Biochemist: The target is a TetR family transcriptional regulator C-terminal domain-containing protein from Bdellovibrio.

Target sequence: MEKMNTAKVSELNGLQGIFGFLRLISKSVDSKRLGEHLRWLGTEAEDPKVRKKVASYFAETRRIFYRLTQEAIANRELKAGLDAEDLAMTLEALVQGSIFQFGFLNEKNIERHLTNRISSVLQPYLITRPAITTK

Starting minibinder sequence: MSNKEKIKKLDGFLGMFAAVLLFAFSAVKKYSKNPKAKKLADELLKKAKKLLEILQKGDDDIDFKEVFALEDEIDDLKDKIEEIEEKD

Predicted structure:
Amino acid sequence: MEKMNTAKVSELNGLQGIFGFLRLISKSVDSKRLGEHLRWLGTEAEDPKVRKKVASYFAETRRIFYRLTQEAIANRELKAGLDAEDLAMTLEALVQGSIFQFGFLNEKNIERHLTNRISSVLQPYLITRPAITTK
Amino acid sequence: MSNKEKIKKLDGFLGMFAAVLLFAFSAVKKYSKNPKAKKLADELLKKAKKLLEILQKGDDDIDFKEVFALEDEIDDLKDKIEEIEEKD
Repeated sequence: MEKMNTAKVSELNGLQGIFGFLRLISKSVDSKRLGEHLRWLGTEAEDPKVRKKVASYFAETRRIFYRLTQEAIANRELKAGLDAEDLAMTLEALVQGSIFQFGFLNEKNIERHLTNRISSVLQPYLITRPAITTK
Repeated sequence: MSNKEKIKKLDGFLGMFAAVLLFAFSAVKKYSKNPKAKKLADELLKKAKKLLEILQKGDDDIDFKEVFALEDEIDDLKDKIEEIEEKD
């Protein structure tokens, strides 16, 4: 049975890194209790330690999307000239909003849900020219 | 509500945060020019991977004492790396 190697997935870059990141987040989520976890985080926002950790989570997520977007542009997977910082903020908000909604929707597959939402947002920015010599 | 019960309600967030930390500090390990930051990031990655593995074992017997210890160690490592990055 093939076992996911979390260290190898976390070393992915560019576009593969974006989707690898979504896969790791998805595997870390207990989808049955996700709504409870998100509600609990909201009620604990007054605790300075919880607030600091949640703020750190948001900040690190934005940093990851910024790096991965820049790499995807450099890898010619996304169109040149994109505002990587703005796109990273958009992707981070979309991921958090999608996780939040998923926690209330009782959907079965969070990885598919996140992947579909992120793919839709990235679609206009993908380099769509087919490789003429691809094997 | 006991601390144990509180942590059980946060385990989903802690898992997501561990995944975020794996990506964030893999970049530090790979790209930082500061050897101390790279060493600290490597230590953090080992602990975040362990934490994620513990939280994936399922519902019955997550050792939350070990989760607490890992979270504290990860917080300390992260703070040290951030201090280095602030100077750099």

Structural biologist: Every structure and binding outcome here is computed rather than measured.

Biochemist: Consider D75W in the binder. Does it raise, lower, or preserve binding?

Structural biologist: It is predicted to preserve it, so the starting design remains our reference. Asp75, in the binder's third helix, forms a salt bridge with target Lys53. Tryptophan instead packs against target Lys53 and Ser56, and the added packing may offset the lost charge pair.

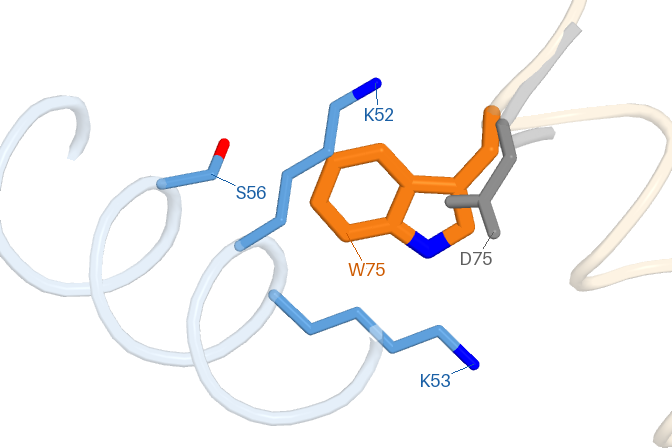
D75W near target Lys52, Lys53 and Ser56, with the old side chain gray, the new one orange and target residues blue. These views use one predicted model apiece and draw its polar contacts as dashes; the description keeps to bonds found in a majority of the models.

Biochemist: Does F23N disrupt association with the target?

Structural biologist: Yes, predicted association is weaker, and we keep the reference. Phe23, in the binder's first helix, nestles among target residues including Val9, Phe21, Leu24, Ile64 and Leu68. With asparagine, no reliable bound arrangement emerges. A small polar amide probably cannot replace an aromatic ring in such greasy surroundings.

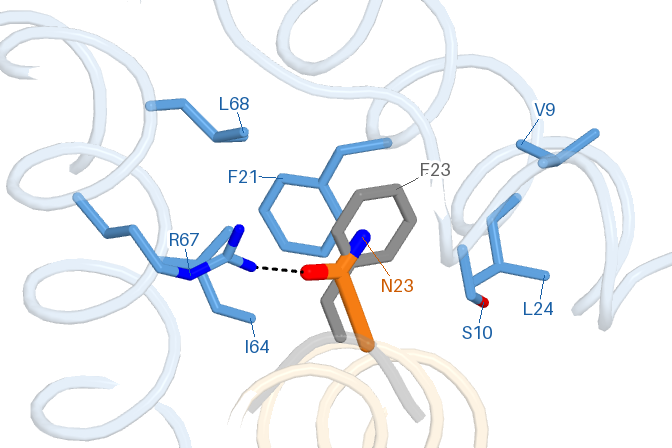
F23N with target Phe21, Leu24, Ile64 and Leu68.

Biochemist: Could A19W with L22E cost the binder some of its grip?

Structural biologist: Yes, the modelled grip loosens, so neither is kept. In the first helix, Ala19 rests against target Leu24 and Ile25, and binder Leu22 also meets that Leu24. The variant's placement is uncertain. Tryptophan may crowd the patch, or glutamate may bring an unwelcome charge to it, but the effects cannot be separated.

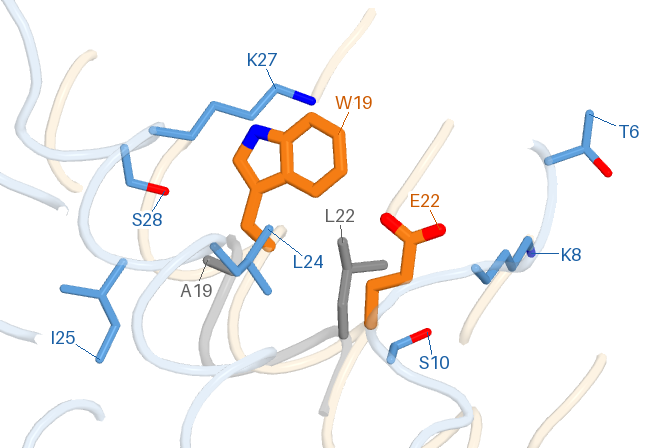
A19W and L22E with target Leu24, Ile25 and Ser28.

Biochemist: Do K6I and D11A leave binding intact?

Structural biologist: Yes, and they improve predicted binding, making this the new reference. Both lie early in the first helix. Lys6 packs on target Trp40, whereas isoleucine only grazes target Asp47. Alanine gives up Asp11's salt bridge to target Arg33 and hydrogen bond to target His37.

Those losses do not explain the gain, but contacts shift elsewhere. Binder Phe17 reaches target Glu60, binder Phe23 trades target Ser10 for Leu12, and binder Glu82 pairs with target Arg63. The binder may be settling into a better position.

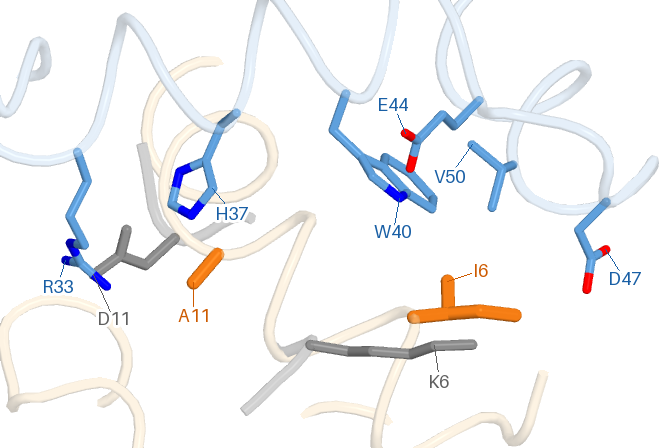
K6I and D11A with target Arg33, His37, Trp40 and Asp47.

Biochemist: Consider K9R, L21I, A24F and A27S together. Does binding rise, fall, or hold?

Structural biologist: It falls sharply in the prediction, and all are dropped. Along the first helix, Lys9 contacts target His37 and Trp40, and Ala24 sits against target Ile64. Binder Leu21 and Ala27 just brush target Glu60 and Arg67, respectively. The variant finds no convincing fit. A rigid ring replacing Ala24 could crowd the interface, though any of these mutations might contribute.

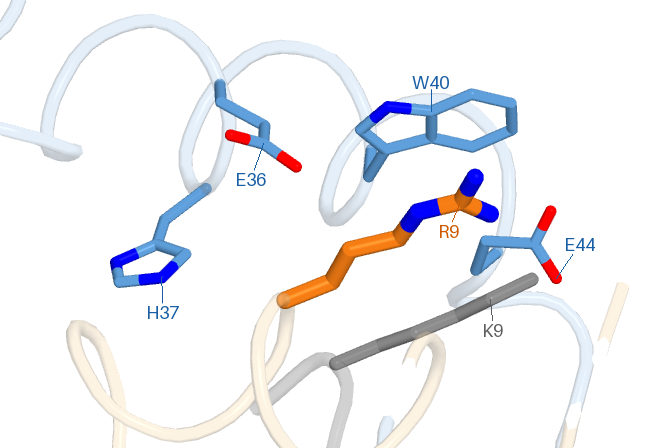
K9R with target Glu36, His37, Trp40 and Glu44.

Biochemist: Do A11D and V20I disrupt association?

Structural biologist: Yes, severely according to the model, so the reference stands. Binder Ala11 lightly touches target Arg33 and His37, while Val20, midway along the first helix, packs against target Phe21, Tyr57 and Glu60. The variant cannot be placed reliably. Since the starting design accommodates Asp11, I suspect isoleucine overfills a snug site, although it is not tested alone.

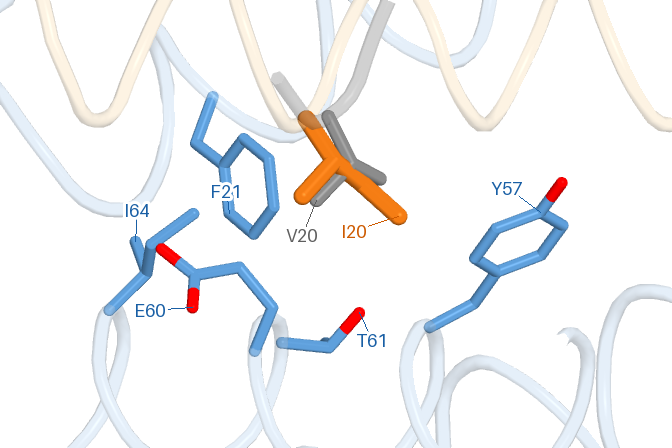
V20I with target Phe21, Tyr57, Glu60 and Ile64.

Biochemist: Could F23H, A24N, S26A and E71R loosen the grip?

Structural biologist: Yes, the predicted grip is far weaker, and none carries forward. Binder Phe23 fills its hydrophobic pocket, with neighboring Ala24 against target Ile64 and Ser26 against target Leu12. Binder Glu71, in the third helix, pairs with target Lys53. No trustworthy complex emerges. Histidine may be too polar for the pocket, and arginine could repel that lysine, but the blame cannot be assigned.

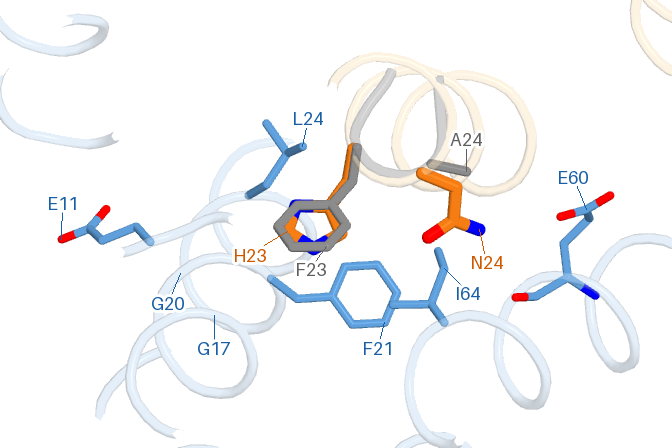
F23H and A24N laid onto the reference's pose, with target Phe21, Leu24, Glu60 and Ile64.

Biochemist: Does K8N with F23H leave binding intact?

Structural biologist: No, the pair badly impairs predicted binding and is set aside. Again the model cannot settle on a placement. Binder Lys8 only skims target His37, whereas binder Phe23 is extensively packed, making His23 the likelier cause. Together with F23N, this suggests the pocket needs a large nonpolar group, and that a ring alone is insufficient.

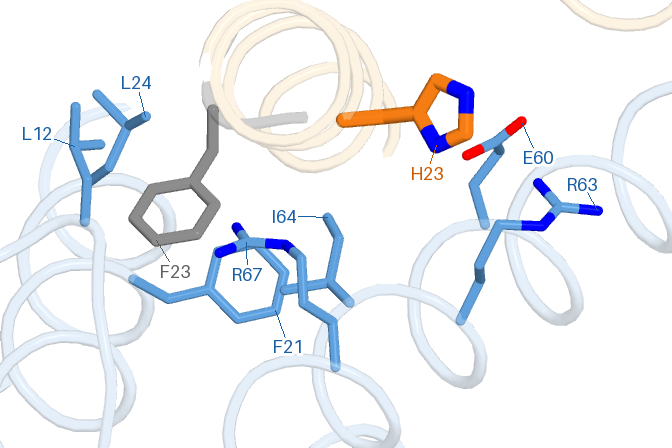
F23H laid onto the reference's pose, with target Leu12, Phe21, Leu24 and Ile64.

Biochemist: Consider A24E with D75N. Do they raise, lower, or preserve binding?

Structural biologist: They roughly preserve it in the prediction, leaving the reference unchanged. Binder Glu24 packs against target Ile64 as alanine does, perhaps because its flexible chain lets the charge point away. Binder Asn75 loses the salt bridge to target Lys53, which again looks dispensable. Meanwhile, binder Phe13 leaves Lys53 and picks up target Leu34, Leu38 and Phe58.

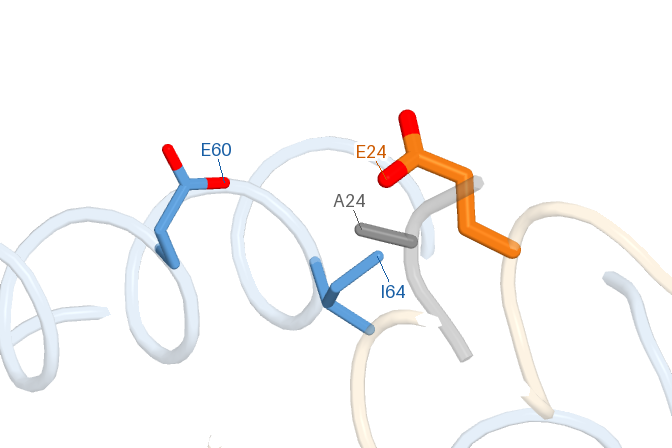
A24E with target Glu60 and Ile64.

Biochemist: Do M1S, K9H, G12E and D61N disrupt association?

Structural biologist: No, computed association is about the same, and the reference stays. At the binder's tip, serine loses Met1's contact with target Trp40, but binder His9 keeps Lys9's packing on that ring and adds hydrogen bonding to the residue. Binder Glu12 packs on target His37, replacing glycine's backbone hydrogen bond. Binder loop position 61 has no lasting contact either way. Small gains and losses may cancel.

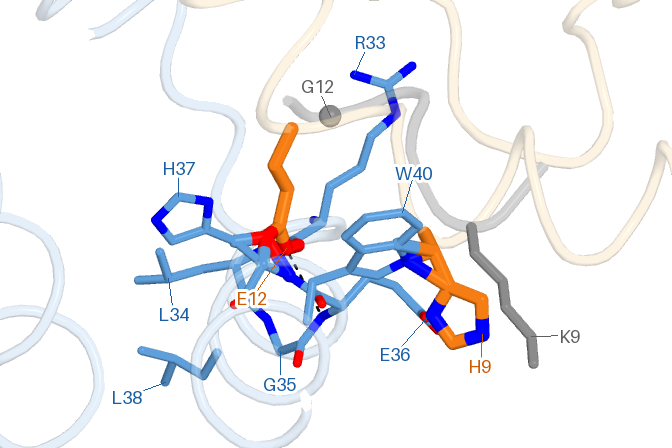
K9H and G12E with target Arg33, His37 and Trp40.

Biochemist: Could L10M cost the binder some grip?

Structural biologist: No, the predicted grip tightens, and this becomes the reference. Leu10, in the first helix, packs against target Trp40, Leu41 and Val50. Methionine keeps Trp40 and Val50 and adds no partner, so the contacts alone do not explain the improvement. Its flexible, unbranched chain may fit this hydrophobic patch more comfortably.

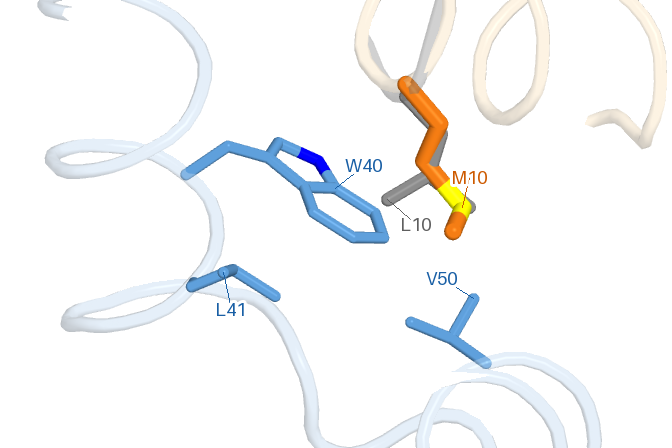
L10M with target Trp40, Leu41 and Val50.

Biochemist: Do S26L and A48L leave binding intact?

Structural biologist: Yes, and modelled binding improves, so both enter the reference. Binder position 26 touches target Leu12 before and after, but leucine offers it more nonpolar surface than serine does. Position 48, in the binder's second helix, has no persistent target contact with either residue. Better packing at 26 is plausible, though Leu48 might help by supporting the binder's fold.

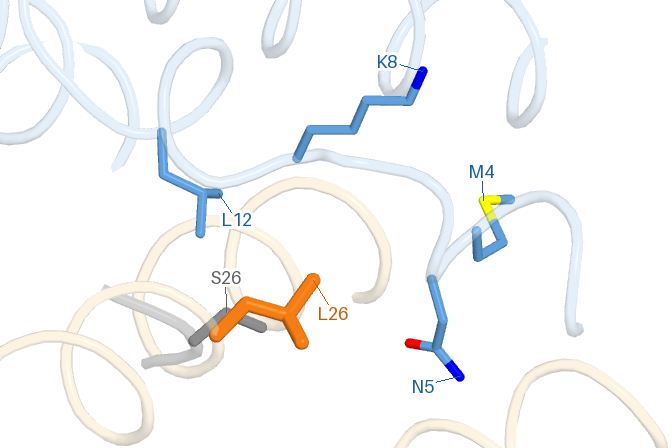
S26L with target Met4, Asn5, Lys8 and Leu12.

Biochemist: Consider I6R, K9H, M16R and Q56K. Which way does binding go?

Structural biologist: It is predicted to rise, and all four join the reference. Binder Ile6 has no stable partner, whereas arginine forms salt bridges with target Glu44 and Asp47. Binder His9 keeps the packing on target Trp40 and adds a hydrogen bond to Glu44. Binder Arg16 retains methionine's contacts with target Val29 and Tyr57 but loses Ser28, His37 and Ile99. In the binder's second helix, Lys56 reaches target Met1, where glutamine has no steady contact.

Engaging the acidic patch is an attractive explanation, but no mutation here is tested alone.

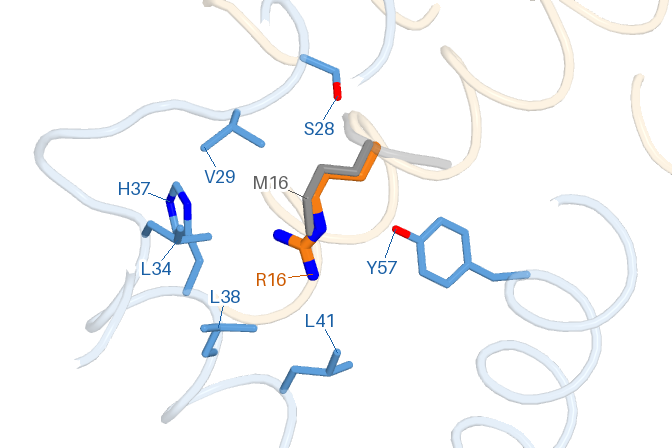
M16R with target Ser28, Val29, His37 and Tyr57.

Biochemist: Do K8M, A19M, L21Y and F23K disrupt association?

Structural biologist: Yes, predicted association suffers greatly, so we retain the reference. In the first helix, Lys8 now packs on target Trp40, Ala19 grazes target Met4, Leu24 and Ser28, and Leu21 meets target Glu60. The variant yields no dependable complex. Putting lysine's charge into binder Phe23's nonpolar pocket is the leading suspect, although the other three enlarge or alter contacting residues too.

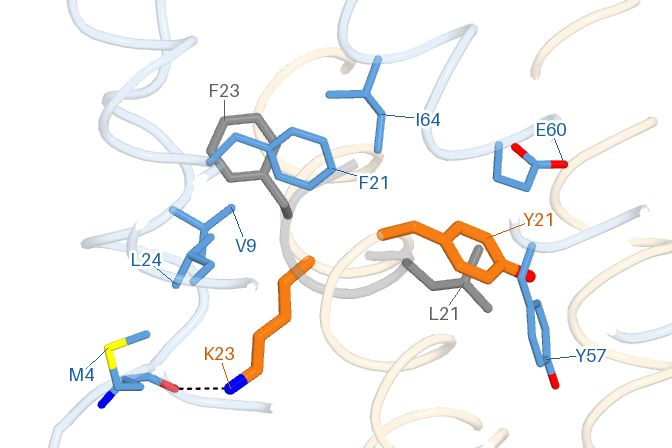
F23K and L21Y with target Phe21, Leu24, Glu60 and Ile64.

Biochemist: Could A27K weaken the grip?

Structural biologist: Yes, the computed grip loosens drastically, and alanine stays. Ala27, a helical turn beyond binder Phe23, makes only glancing contact with target Leu12 and Arg67, yet with lysine the binding mode becomes uncertain. A long, positive side chain may be crowded there or repelled by Arg67. Light contact need not mean a position is free to change.

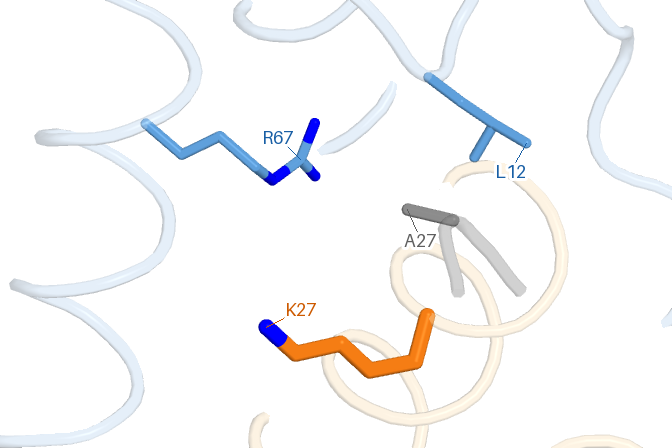
A27K laid onto the reference's pose, with target Leu12 and Arg67.

Biochemist: Does M10F with K78N leave binding intact?

Structural biologist: No, predicted binding is much worse, and the pair is discarded. Binder Phe10 keeps methionine's contacts with target Leu41 and Val50 but exchanges Glu44 for Trp40. Nearby, binder His9 loses its hydrogen bond to Glu44, and binder Met1 and Lys8 lose packing. In the third helix, asparagine gives up Lys78's salt bridge to target Glu60. The rigid ring may displace its neighbors, the lost charge pair may matter, or both.

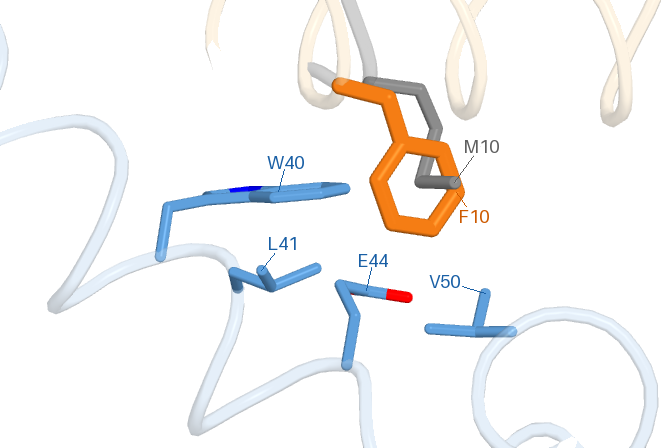
M10F with target Trp40, Leu41, Glu44 and Val50.

Biochemist: Which design comes out best overall?

Structural biologist: The reference from step 13, which has a confidently modelled interface and far better predicted binding than the start. It carries K6R, K9H, L10M, D11A, M16R, S26L, A48L and Q56K.

Final sequence: MSNKERIKHMAGFLGRFAAVLLFAFLAVKKYSKNPKAKKLADELLKKLKKLLEILKKGDDDIDFKEVFALEDEIDDLKDKIEEIEEKD

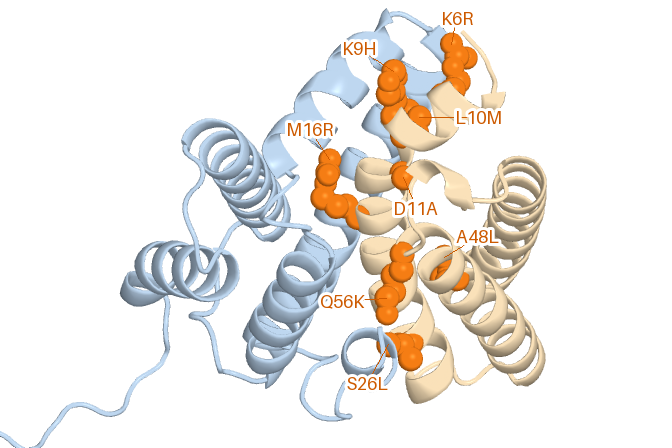
The final complex, with the target pale blue, the binder pale orange and side chains that differ from the start as orange spheres.

Biochemist: What does this target want from a binder?

Structural biologist: The predictions favor a largely hydrophobic first helix. Binder Phe23 fills the pocket formed by target Phe21, Leu24, Ile64 and Leu68, while binder Phe13, Phe17 and Val20 gather around target Tyr57. Flexible methionine suits binder position 10, and leucine at 26 appears to suit target Leu12.

Around that core, the favored design matches charges and hydrogen bonds: binder Arg6 and His9 face the target's Glu44 and Asp47 patch, binder Glu71 meets target Lys53, and binder Lys78 meets target Glu60. The salt bridges from binder positions 11 and 75 appear expendable.

The predictions argue against polar or charged residues at binder position 23 and lysine at 27. Less certainly, because those mutations come with others, they discourage extra bulk at 19 and 20, aromatic rings at 10 and 24, and removing the positive charge at 78.